The starting design is a 69-residue helical minibinder that rests its first and third helices against a bacterial toxin of the RelE/ParE family, part of a type II toxin-antitoxin system. All structures and binding effects described here are computed, not measured.

Target: MEFSSLPEFDKELKALLKKYRTLRNDLEVLKKVLRIHPRVYPPVVVRISGLGTETEIYKVKHFRCKALGKGVRSGIRVVYVYFPAEERIEFAEIYYKEKDDRDCDKKRILKYYS

Starting binder: SKEMEELPIQLLDKVLRLLDVKLQGLSKGEEQREVAEIQGEVADLKRRAKRPSPSFVGLLALAEKVANQ

This is the structural model for those sequences.
């Protein structure tokens, strides 16, 4: 399993690291799970659909951020794209959820994967 | 059901904690103690899951695999 990331993801991660210093290690922990189960089970990971693409887009709804101390209910969301033929996962977005959680940055997804 | 949705979420927390323990570089004795504590919490979740979902079963197998690494 190969891992890559969008430039926008890297920028978002860098910004969040200023508050949540464990995020690089927390992301490495997530990668260990995704190497075994790239389509990890609902409701903890859900597929994003309805964007007019066949690309497999997933959202990690239960991300453990050790610095936040709330277990997998941290409020951090990670969106990734899975390319099964290439055995590759690309991280597309990382954010702290607002009061009403959104699916993803749809404009970014359509820019890179449509 | 609400319990069917909550149990996999709680079990994922245990899996991620097990992986974090493995990354900390603890002594073998400290690691074994931390792993045993988390395994006790997994056993409690298993007892609460009368009819475990496919998600719960998959995460339980993953927790066992990680604990034995």
């Amino acid at each position: 399993m190969e891992f890559s990331s969008l430039p926008e993801f890297d920028k978002e991660l860098k910004a969040l690291l200023k508050k949540y210093r464990t995020l690089r290690n927390d992301l490495e922990v997530l990668k260990k799970v995704l190497r075994i189960h790239p389509r990890v089970y609902p409701p903890v990971v859900v597929r994003i659909s309805g964007l007019g693409t066949e690309t497999e887009i997933y959202k990690v709804k239960h991300f453990r951020c050790k610095a936040l101390g709330k277990g997998v209910r941290s409020g951090i969301r990670v969106v990734y794209v899975y390319f099964p033929a290439e055995e590759r996962i690309e991280f597309a977005e990382i954010y702290y959820k607002e009061k009403d959680d959104r699916d993803c940055d749809k404009k970014r997804i359509l820019k890179y994967y449509s | 059901s609400k319990e069917m949705e909550e149990l996999p979420i709680q079990l994922l927390d245990k899996v991620l904690r097990l992986l974090d323990v493995k990354l900390q570089g603890l002594s073998k004795g400290e690691e074994q103690r931390e792993v045993a504590e988390i395994q006790g919490e997994v056993a409690d979740l298993k007892r609460r899951a009368k009819r475990p979902s496919p998600s719960f079963v998959g995460l339980l197998a993953l927790a066992e695999k990680v604990a034995n690494q």

Along binder helix 1, Pro8, Ile9 and Leu12 lie against the target's loops, while Leu16, Leu19 and Leu23 follow a target helix bearing Val29 and Lys32. Binder Glu6 forms a salt bridge with target Arg73, and binder Asp20 with target Arg64 and Lys66. From binder helix 3, Ser55, Leu59 and Leu62 reach the target surface around Val33, Ile36, Tyr41 and Pro42. This design is the first baseline, the best so far, against which swaps are judged.

## Step 1: Position 62

With methionine in place of Leu62, predicted binding is much weaker. The leucine sits against target Val33 and Ile36, whereas the variant cannot be placed reliably on the target. Both side chains are hydrophobic, so leucine's branched shape may be what matters. Leu62 stays.

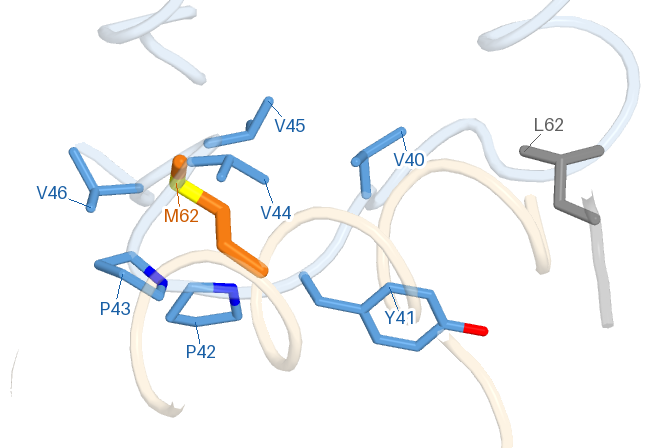
Methionine (orange) in place of Leu62 (gray), overlaid on the baseline pose, with target residues Val40 to Val46 in blue. These views use one predicted model apiece and draw its polar contacts as dashes; some don't hold up in repeat predictions, and the text doesn't count them.

## Step 2: Position 55

Aspartate in place of Ser55 is predicted to be harmful. Serine hydrogen-bonds to the backbone of target Pro42, and the variant has no dependable bound model. A carboxylate cannot donate a hydrogen bond as a hydroxyl can, which may explain the loss. The swap is dropped.

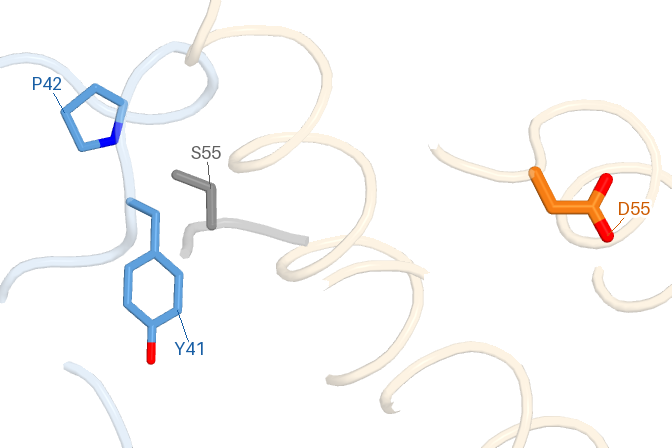
Aspartate in place of Ser55, overlaid on the baseline pose beside target Tyr41 and Pro42.

## Step 3: Position 62

Asparagine in place of Leu62 makes the modelled interaction much weaker. No trustworthy pose emerges, but a polar amide is probably a poor partner for target Val33 and Ile36. Together with the methionine result, this suggests a need for both hydrophobicity and shape. The baseline stands.

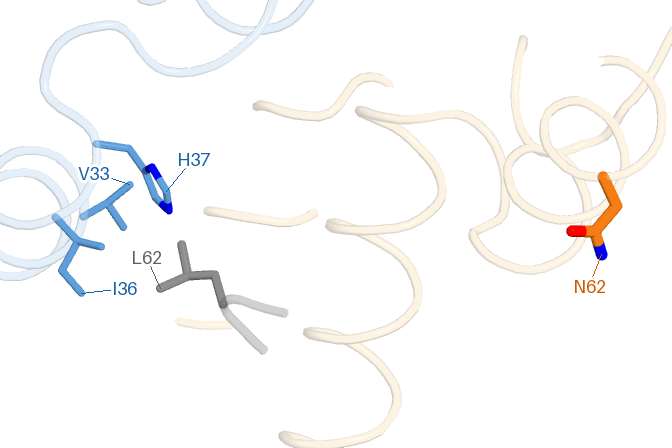
Asparagine in place of Leu62, overlaid on the baseline pose near target Val33, Ile36 and His37.

## Step 4: Position 59

Predicted affinity is far lower with arginine in place of Leu59. Leucine lies against target Tyr41; how the variant would sit is uncertain. A long, charged side chain may be costly to shield from water here. Leucine is retained.

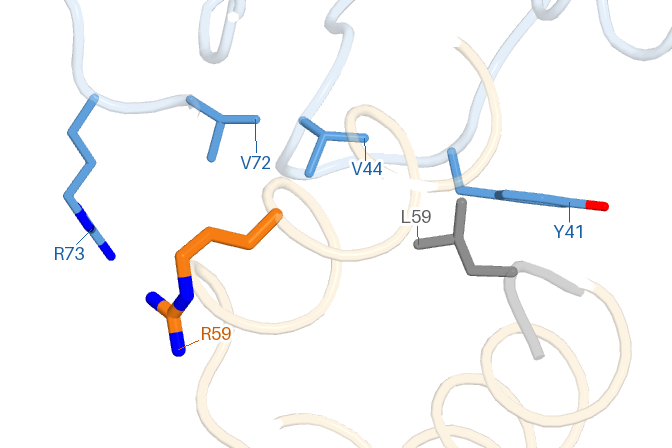
Arginine in place of Leu59, overlaid on the baseline pose with target Tyr41, Val44, Val72 and Arg73.

## Step 5: Position 9

Valine in place of Ile9 leaves predicted binding about the same. Isoleucine touches target Pro43, His62 and Arg73, of which the shorter valine keeps only the histidine. Binder Leu23 gains contact with target Val29, perhaps in compensation. The baseline keeps Ile9.

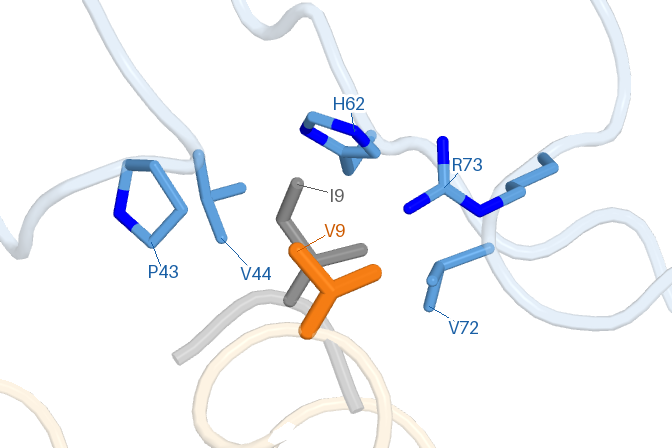
Valine in place of Ile9, among target Pro43, His62 and Arg73.

## Step 6: Position 13

Tryptophan in place of Asp13 is predicted to be harmless, though no improvement. Aspartate rests on target Val72, while the large ring reaches target Arg64 and Gly71. Losses elsewhere may offset this: binder Leu16 and Leu19 leave target Val29, and binder Asp20 stops packing against target Lys66. The swap is not kept.

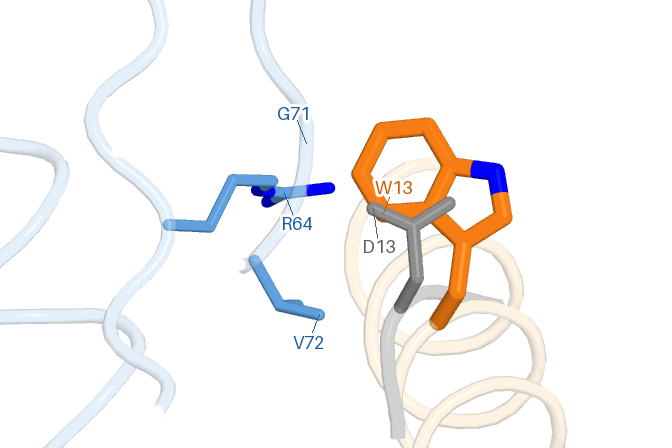
Tryptophan in place of Asp13, with target Arg64, Gly71 and Val72.

## Step 7: Position 8

With valine in place of Pro8, predicted binding is much stronger. Proline touches target Pro43, yet valine makes no consistent target contact. The gains appear elsewhere: binder Asp13 forms a salt bridge with target Arg64, and binder Lys65 meets target Ile36, although binder Asp20 loses its packing against target Lys66.

Proline lacks the backbone NH that a helix uses for hydrogen bonding, so replacing it plausibly steadies helix 1 and positions other side chains better. This variant becomes the baseline.

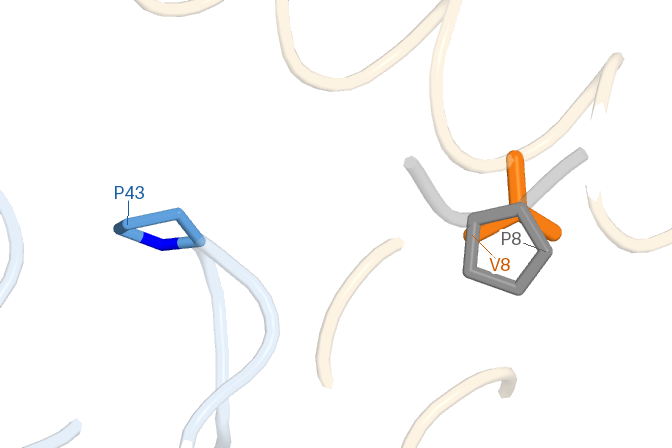
Valine in place of Pro8, near target Pro43.

## Step 8: Position 65

The modelled interaction gets weaker with glutamine in place of Lys65. Both side chains lean on target Ile36, and binder Glu5 gains contact with target Pro43, so the contacts do not explain the decline. Lys65 stays.

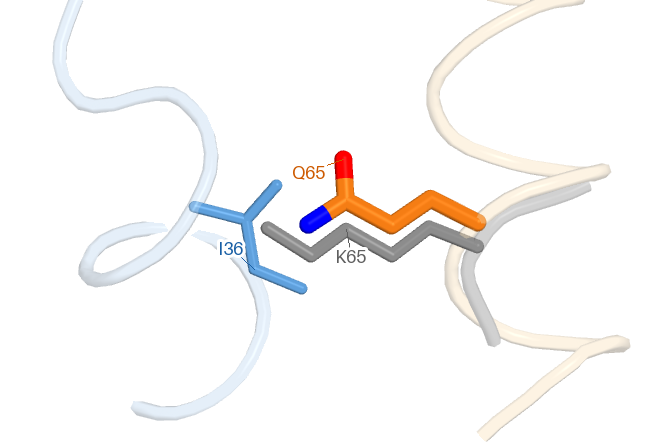
Glutamine in place of Lys65, beside target Ile36.

## Step 9: Positions 16 and 17

Lysine in place of Leu16, together with glycine in place of Arg17, lowers predicted affinity sharply. Lysine keeps leucine's contacts with target Val29 and Arg64, adds target Val33, and hydrogen-bonds to the backbone of target His62. Glycine all but loses arginine's contact with target Arg64. Binder Leu12 also leaves target Val72.

Burying a charge among valines could cost more than the added contacts repay, and glycine could loosen the helix. This step alone cannot separate the two, and neither swap is kept.

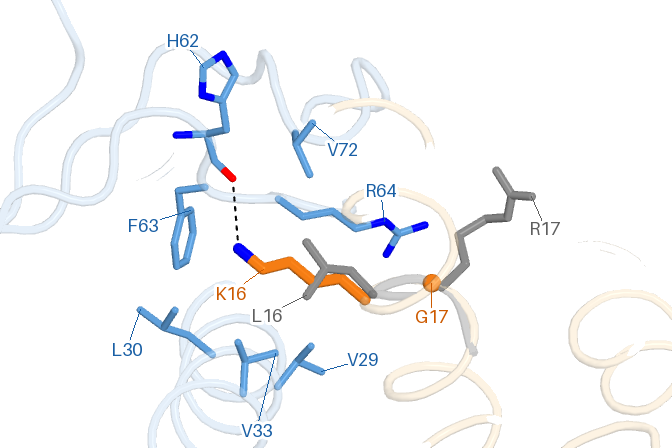
Lysine in place of Leu16 and glycine in place of Arg17, with target Val29, Val33, His62 and Arg64.

## Step 10: Positions 24 and 59

Tyrosine in place of Gln24 and phenylalanine in place of Leu59 are jointly predicted to be harmful. Glutamine only grazes target Asn25 and Lys66, whereas tyrosine settles against that asparagine. Phenylalanine meets target Tyr41, which Leu59 does not steadily touch in this baseline. However, binder Asp20 now lies near target Asp26, and repulsion between them may outweigh the new packing. Neither swap can be blamed individually, and both are dropped.

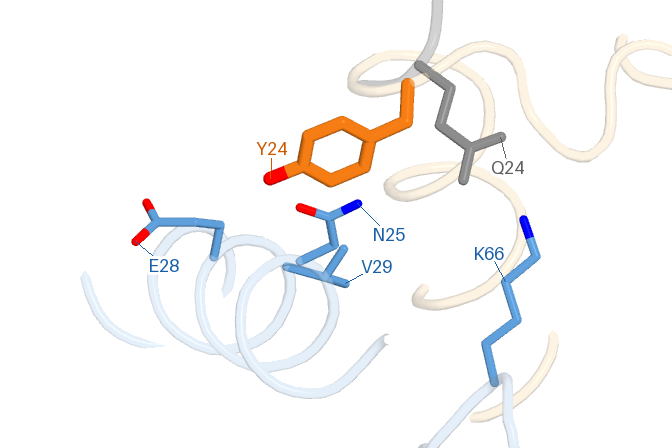
Tyrosine in place of Gln24, with target Asn25, Glu28, Val29 and Lys66.

## Step 11: Position 23

Threonine in place of Leu23 makes predicted binding much weaker. Leucine lies along target Lys32, while threonine merely brushes target Asn25, Val29 and Lys32. Binder Leu62 also loses target Val33. Threonine is probably too short and polar to cover this surface, and it suits a helix less well. Leu23 remains.

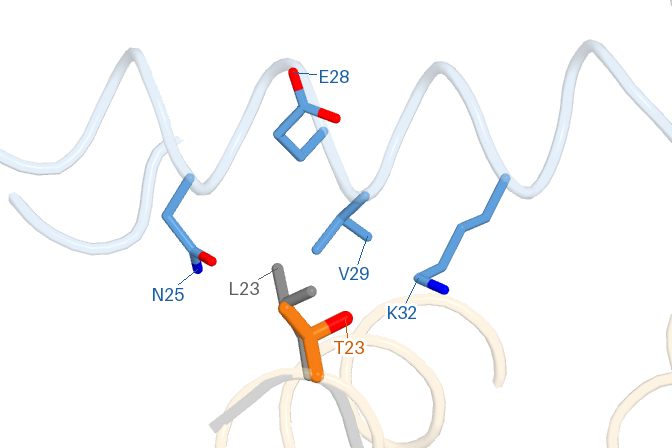
Threonine in place of Leu23, facing target Asn25, Val29 and Lys32.

## Step 12: Position 65

Predicted affinity is lower with methionine in place of Lys65. Contact with target Ile36 persists, but binder Leu62 parts from target Val33. The cost may therefore lie in the neighbouring packing. The baseline is unchanged.

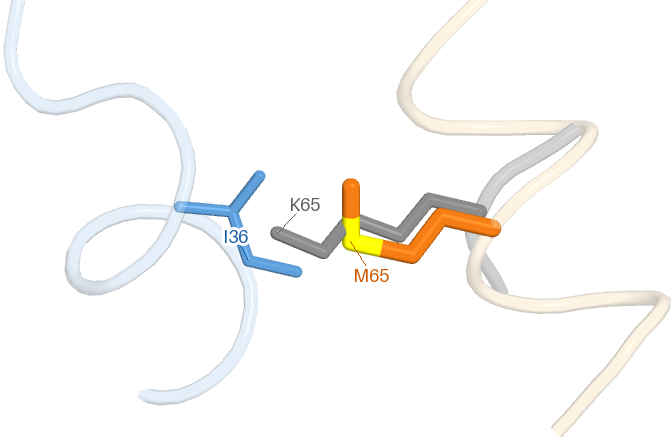
Methionine in place of Lys65, beside target Ile36.

## Step 13: Positions 12 and 57

With tryptophan in place of Leu12 and arginine in place of Val57, the modelled interaction gets stronger. In the baseline, Leu12 touches only target Val72. Tryptophan spans target Val33, Val44, Val45 and Val72 and hydrogen-bonds to the backbone of target His62. Binder Glu5 and Val8 also gain target Pro43, and binder Leu62 gains target Tyr41.

A broad hydrophobic ring with an NH donor seems well matched to this valine-lined patch. Neither residue at binder position 57 makes steady target contact, so tryptophan is the likelier cause, but its effect is not isolated. Both swaps enter the baseline.

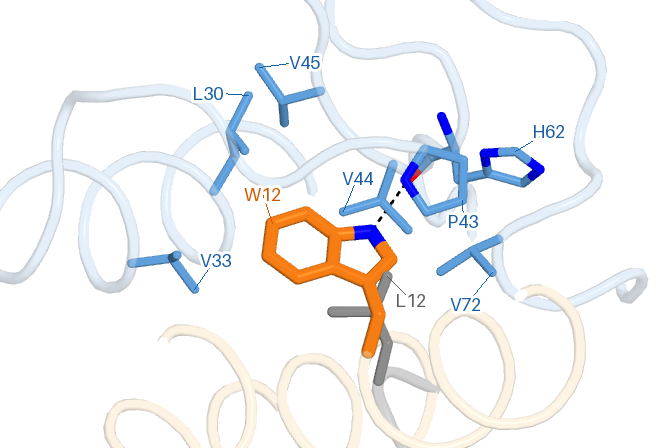
Tryptophan in place of Leu12, among target Val33, Val44, Val45, His62 and Val72.

## Step 14: Position 20

Glutamine in place of Asp20 barely changes predicted affinity. Aspartate's salt bridge with target Lys66 gives way to hydrogen bonds with target Asp26 and Arg64, while contact with target Val29 remains. Nearby, binder Leu23 shifts from target Lys32 to Asn25. One set of polar interactions appears to substitute for another. Asp20 stays.

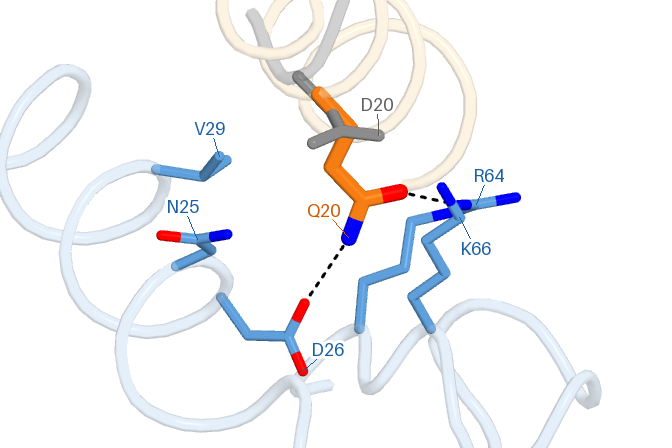
Glutamine in place of Asp20, with target Asp26, Val29, Arg64 and Lys66.

## Step 15: Position 17

Glycine in place of Arg17, now on its own, is predicted to be harmless. Contact with target Arg64 nearly vanishes, but packing between two positive side chains may be worth little. This points to lysine at binder position 16 as the main problem in step 9, although the baseline has since changed. With no gain predicted, Arg17 is retained.

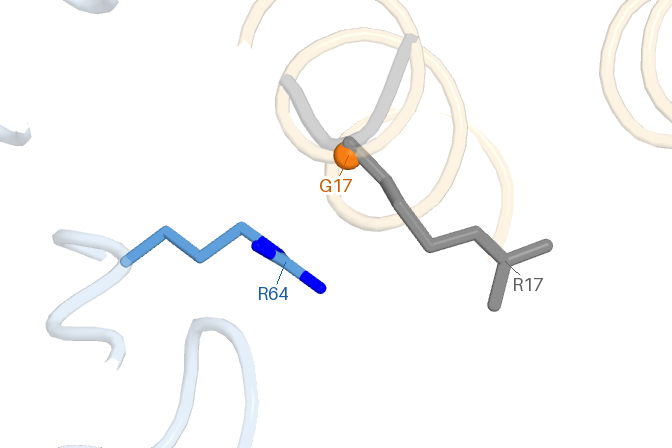
Glycine in place of Arg17, near target Arg64.

## Step 16: Position 58

The modelled interaction holds steady with methionine in place of Gly58. Glycine's backbone hydrogen bond to target Tyr41 is exchanged for packing against target His37 and Tyr41. That tyrosine gains binder Ser55 and loses binder Leu62, while binder Trp12 reaches target Val40. The trades seem to cancel, and the swap is not adopted.

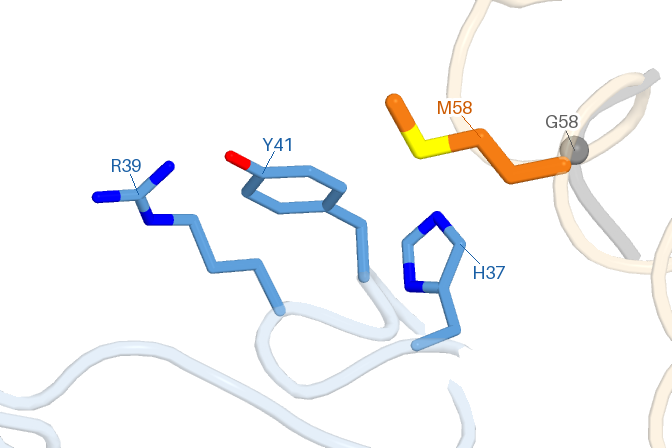
Methionine in place of Gly58, with target His37, Arg39 and Tyr41.

## Step 17: Position 8

Isoleucine in place of Val8 gives about the same predicted binding. Both touch target Pro43. Among the shifts elsewhere, binder Trp12 gains target Val40 and binder Ile9 loses target Arg73. The tie fits the idea that the benefit in step 7 comes from removing proline. Val8 remains.

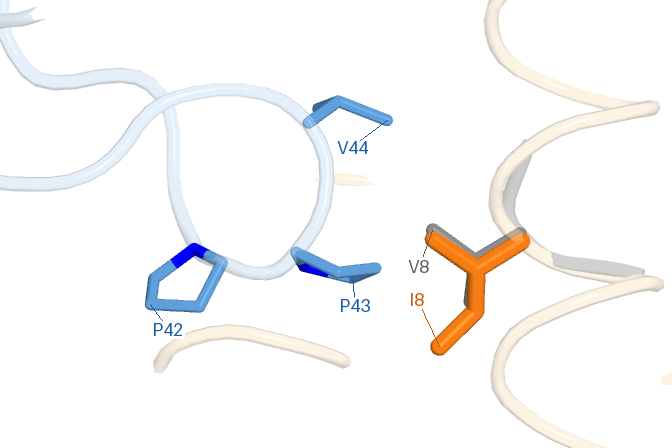
Isoleucine in place of Val8, beside target Pro42, Pro43 and Val44.

## Step 18: Position 65

Predicted affinity is essentially unchanged with isoleucine in place of Lys65. Either residue rests on target Ile36, so a positive charge seems dispensable here, at least in this baseline. That shared contact does not explain why glutamine and methionine fare worse in the earlier one. Lysine is kept.

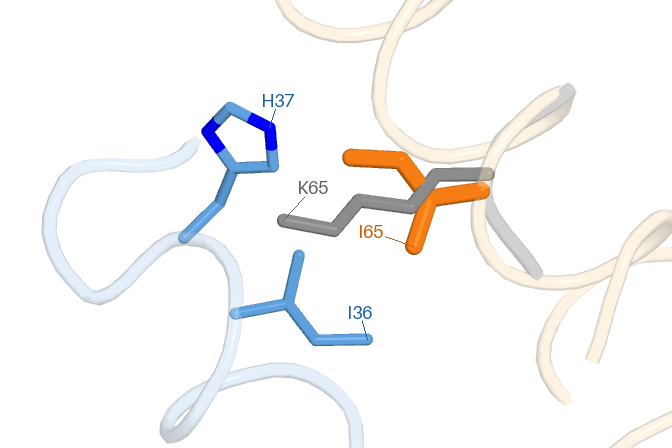
Isoleucine in place of Lys65, beside target Ile36 and His37.

## Step 19: Position 24

Isoleucine in place of Gln24 is predicted to be helpful. Both residues only skim target Lys66, so local contacts offer no explanation. Farther away, binder Trp12 gains packing against target Leu30, Val40 and His62 while losing Val45. Binder Ile9 leaves target Pro43, and binder Asp13 loses a hydrogen bond to the backbone of target Val72. The swap may act indirectly, by altering how helix 1 sits. It joins the baseline.

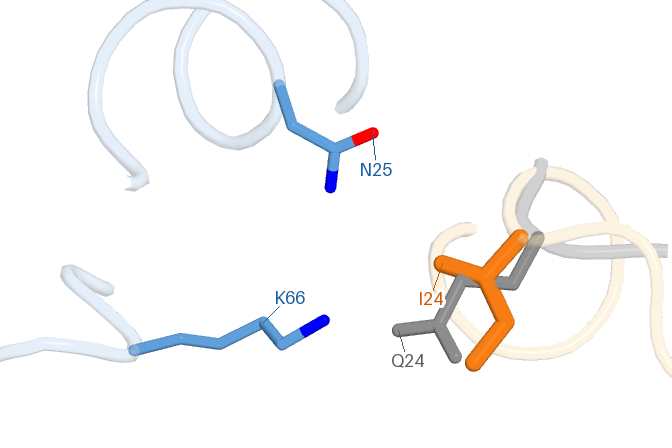
Isoleucine in place of Gln24, near target Asn25 and Lys66.

## What the target wants from a binder

The best design overall carries Val8, Trp12, Ile24 and Arg57. Its predicted binding is much stronger than that of the starting design, and its interface is modelled with confidence.

Final binder: SKEMEELVIQLWDKVLRLLDVKLIGLSKGEEQREVAEIQGEVADLKRRAKRPSPSFRGLLALAEKVANQ

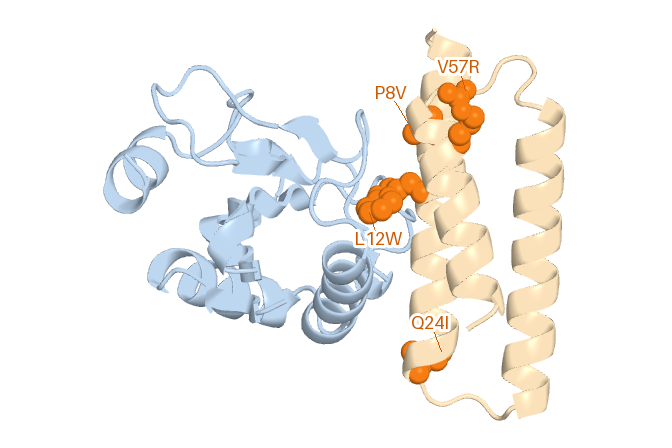
The final complex, with the target in pale blue, the binder in pale orange and the side chains that differ from the start as orange spheres.

The predictions favor a first helix with a hydrophobic face and with valine or isoleucine, rather than proline, at position 8. At the centre of that face, binder Trp12, tested only alongside Arg57, covers target Leu30, Val33, Val40, Val44 and Val72 and hydrogen-bonds to the backbone of target His62. Binder leucines 16, 19 and 23 extend the face along the target helix, and isoleucine is preferred to glutamine at 24.

Around this core, the models place acidic side chains against the target's basic ones: binder Glu6 with target Arg73, binder Asp13 with target Arg64, and binder Asp20 with target Arg64 and Lys66. Glutamine serves about equally at position 20, and binder positions 9, 13, 17 and 58 each tolerate the single swap tried.

On helix 3, the predictions favor serine at 55 for the backbone of target Pro42, leucine at 59 for target Tyr41, and leucine at 62 for target Ile36, with lysine or isoleucine at 65. They argue against aspartate at 55, arginine at 59, methionine or asparagine at 62, glutamine or methionine at 65 and, on helix 1, threonine at 23 and probably lysine at 16.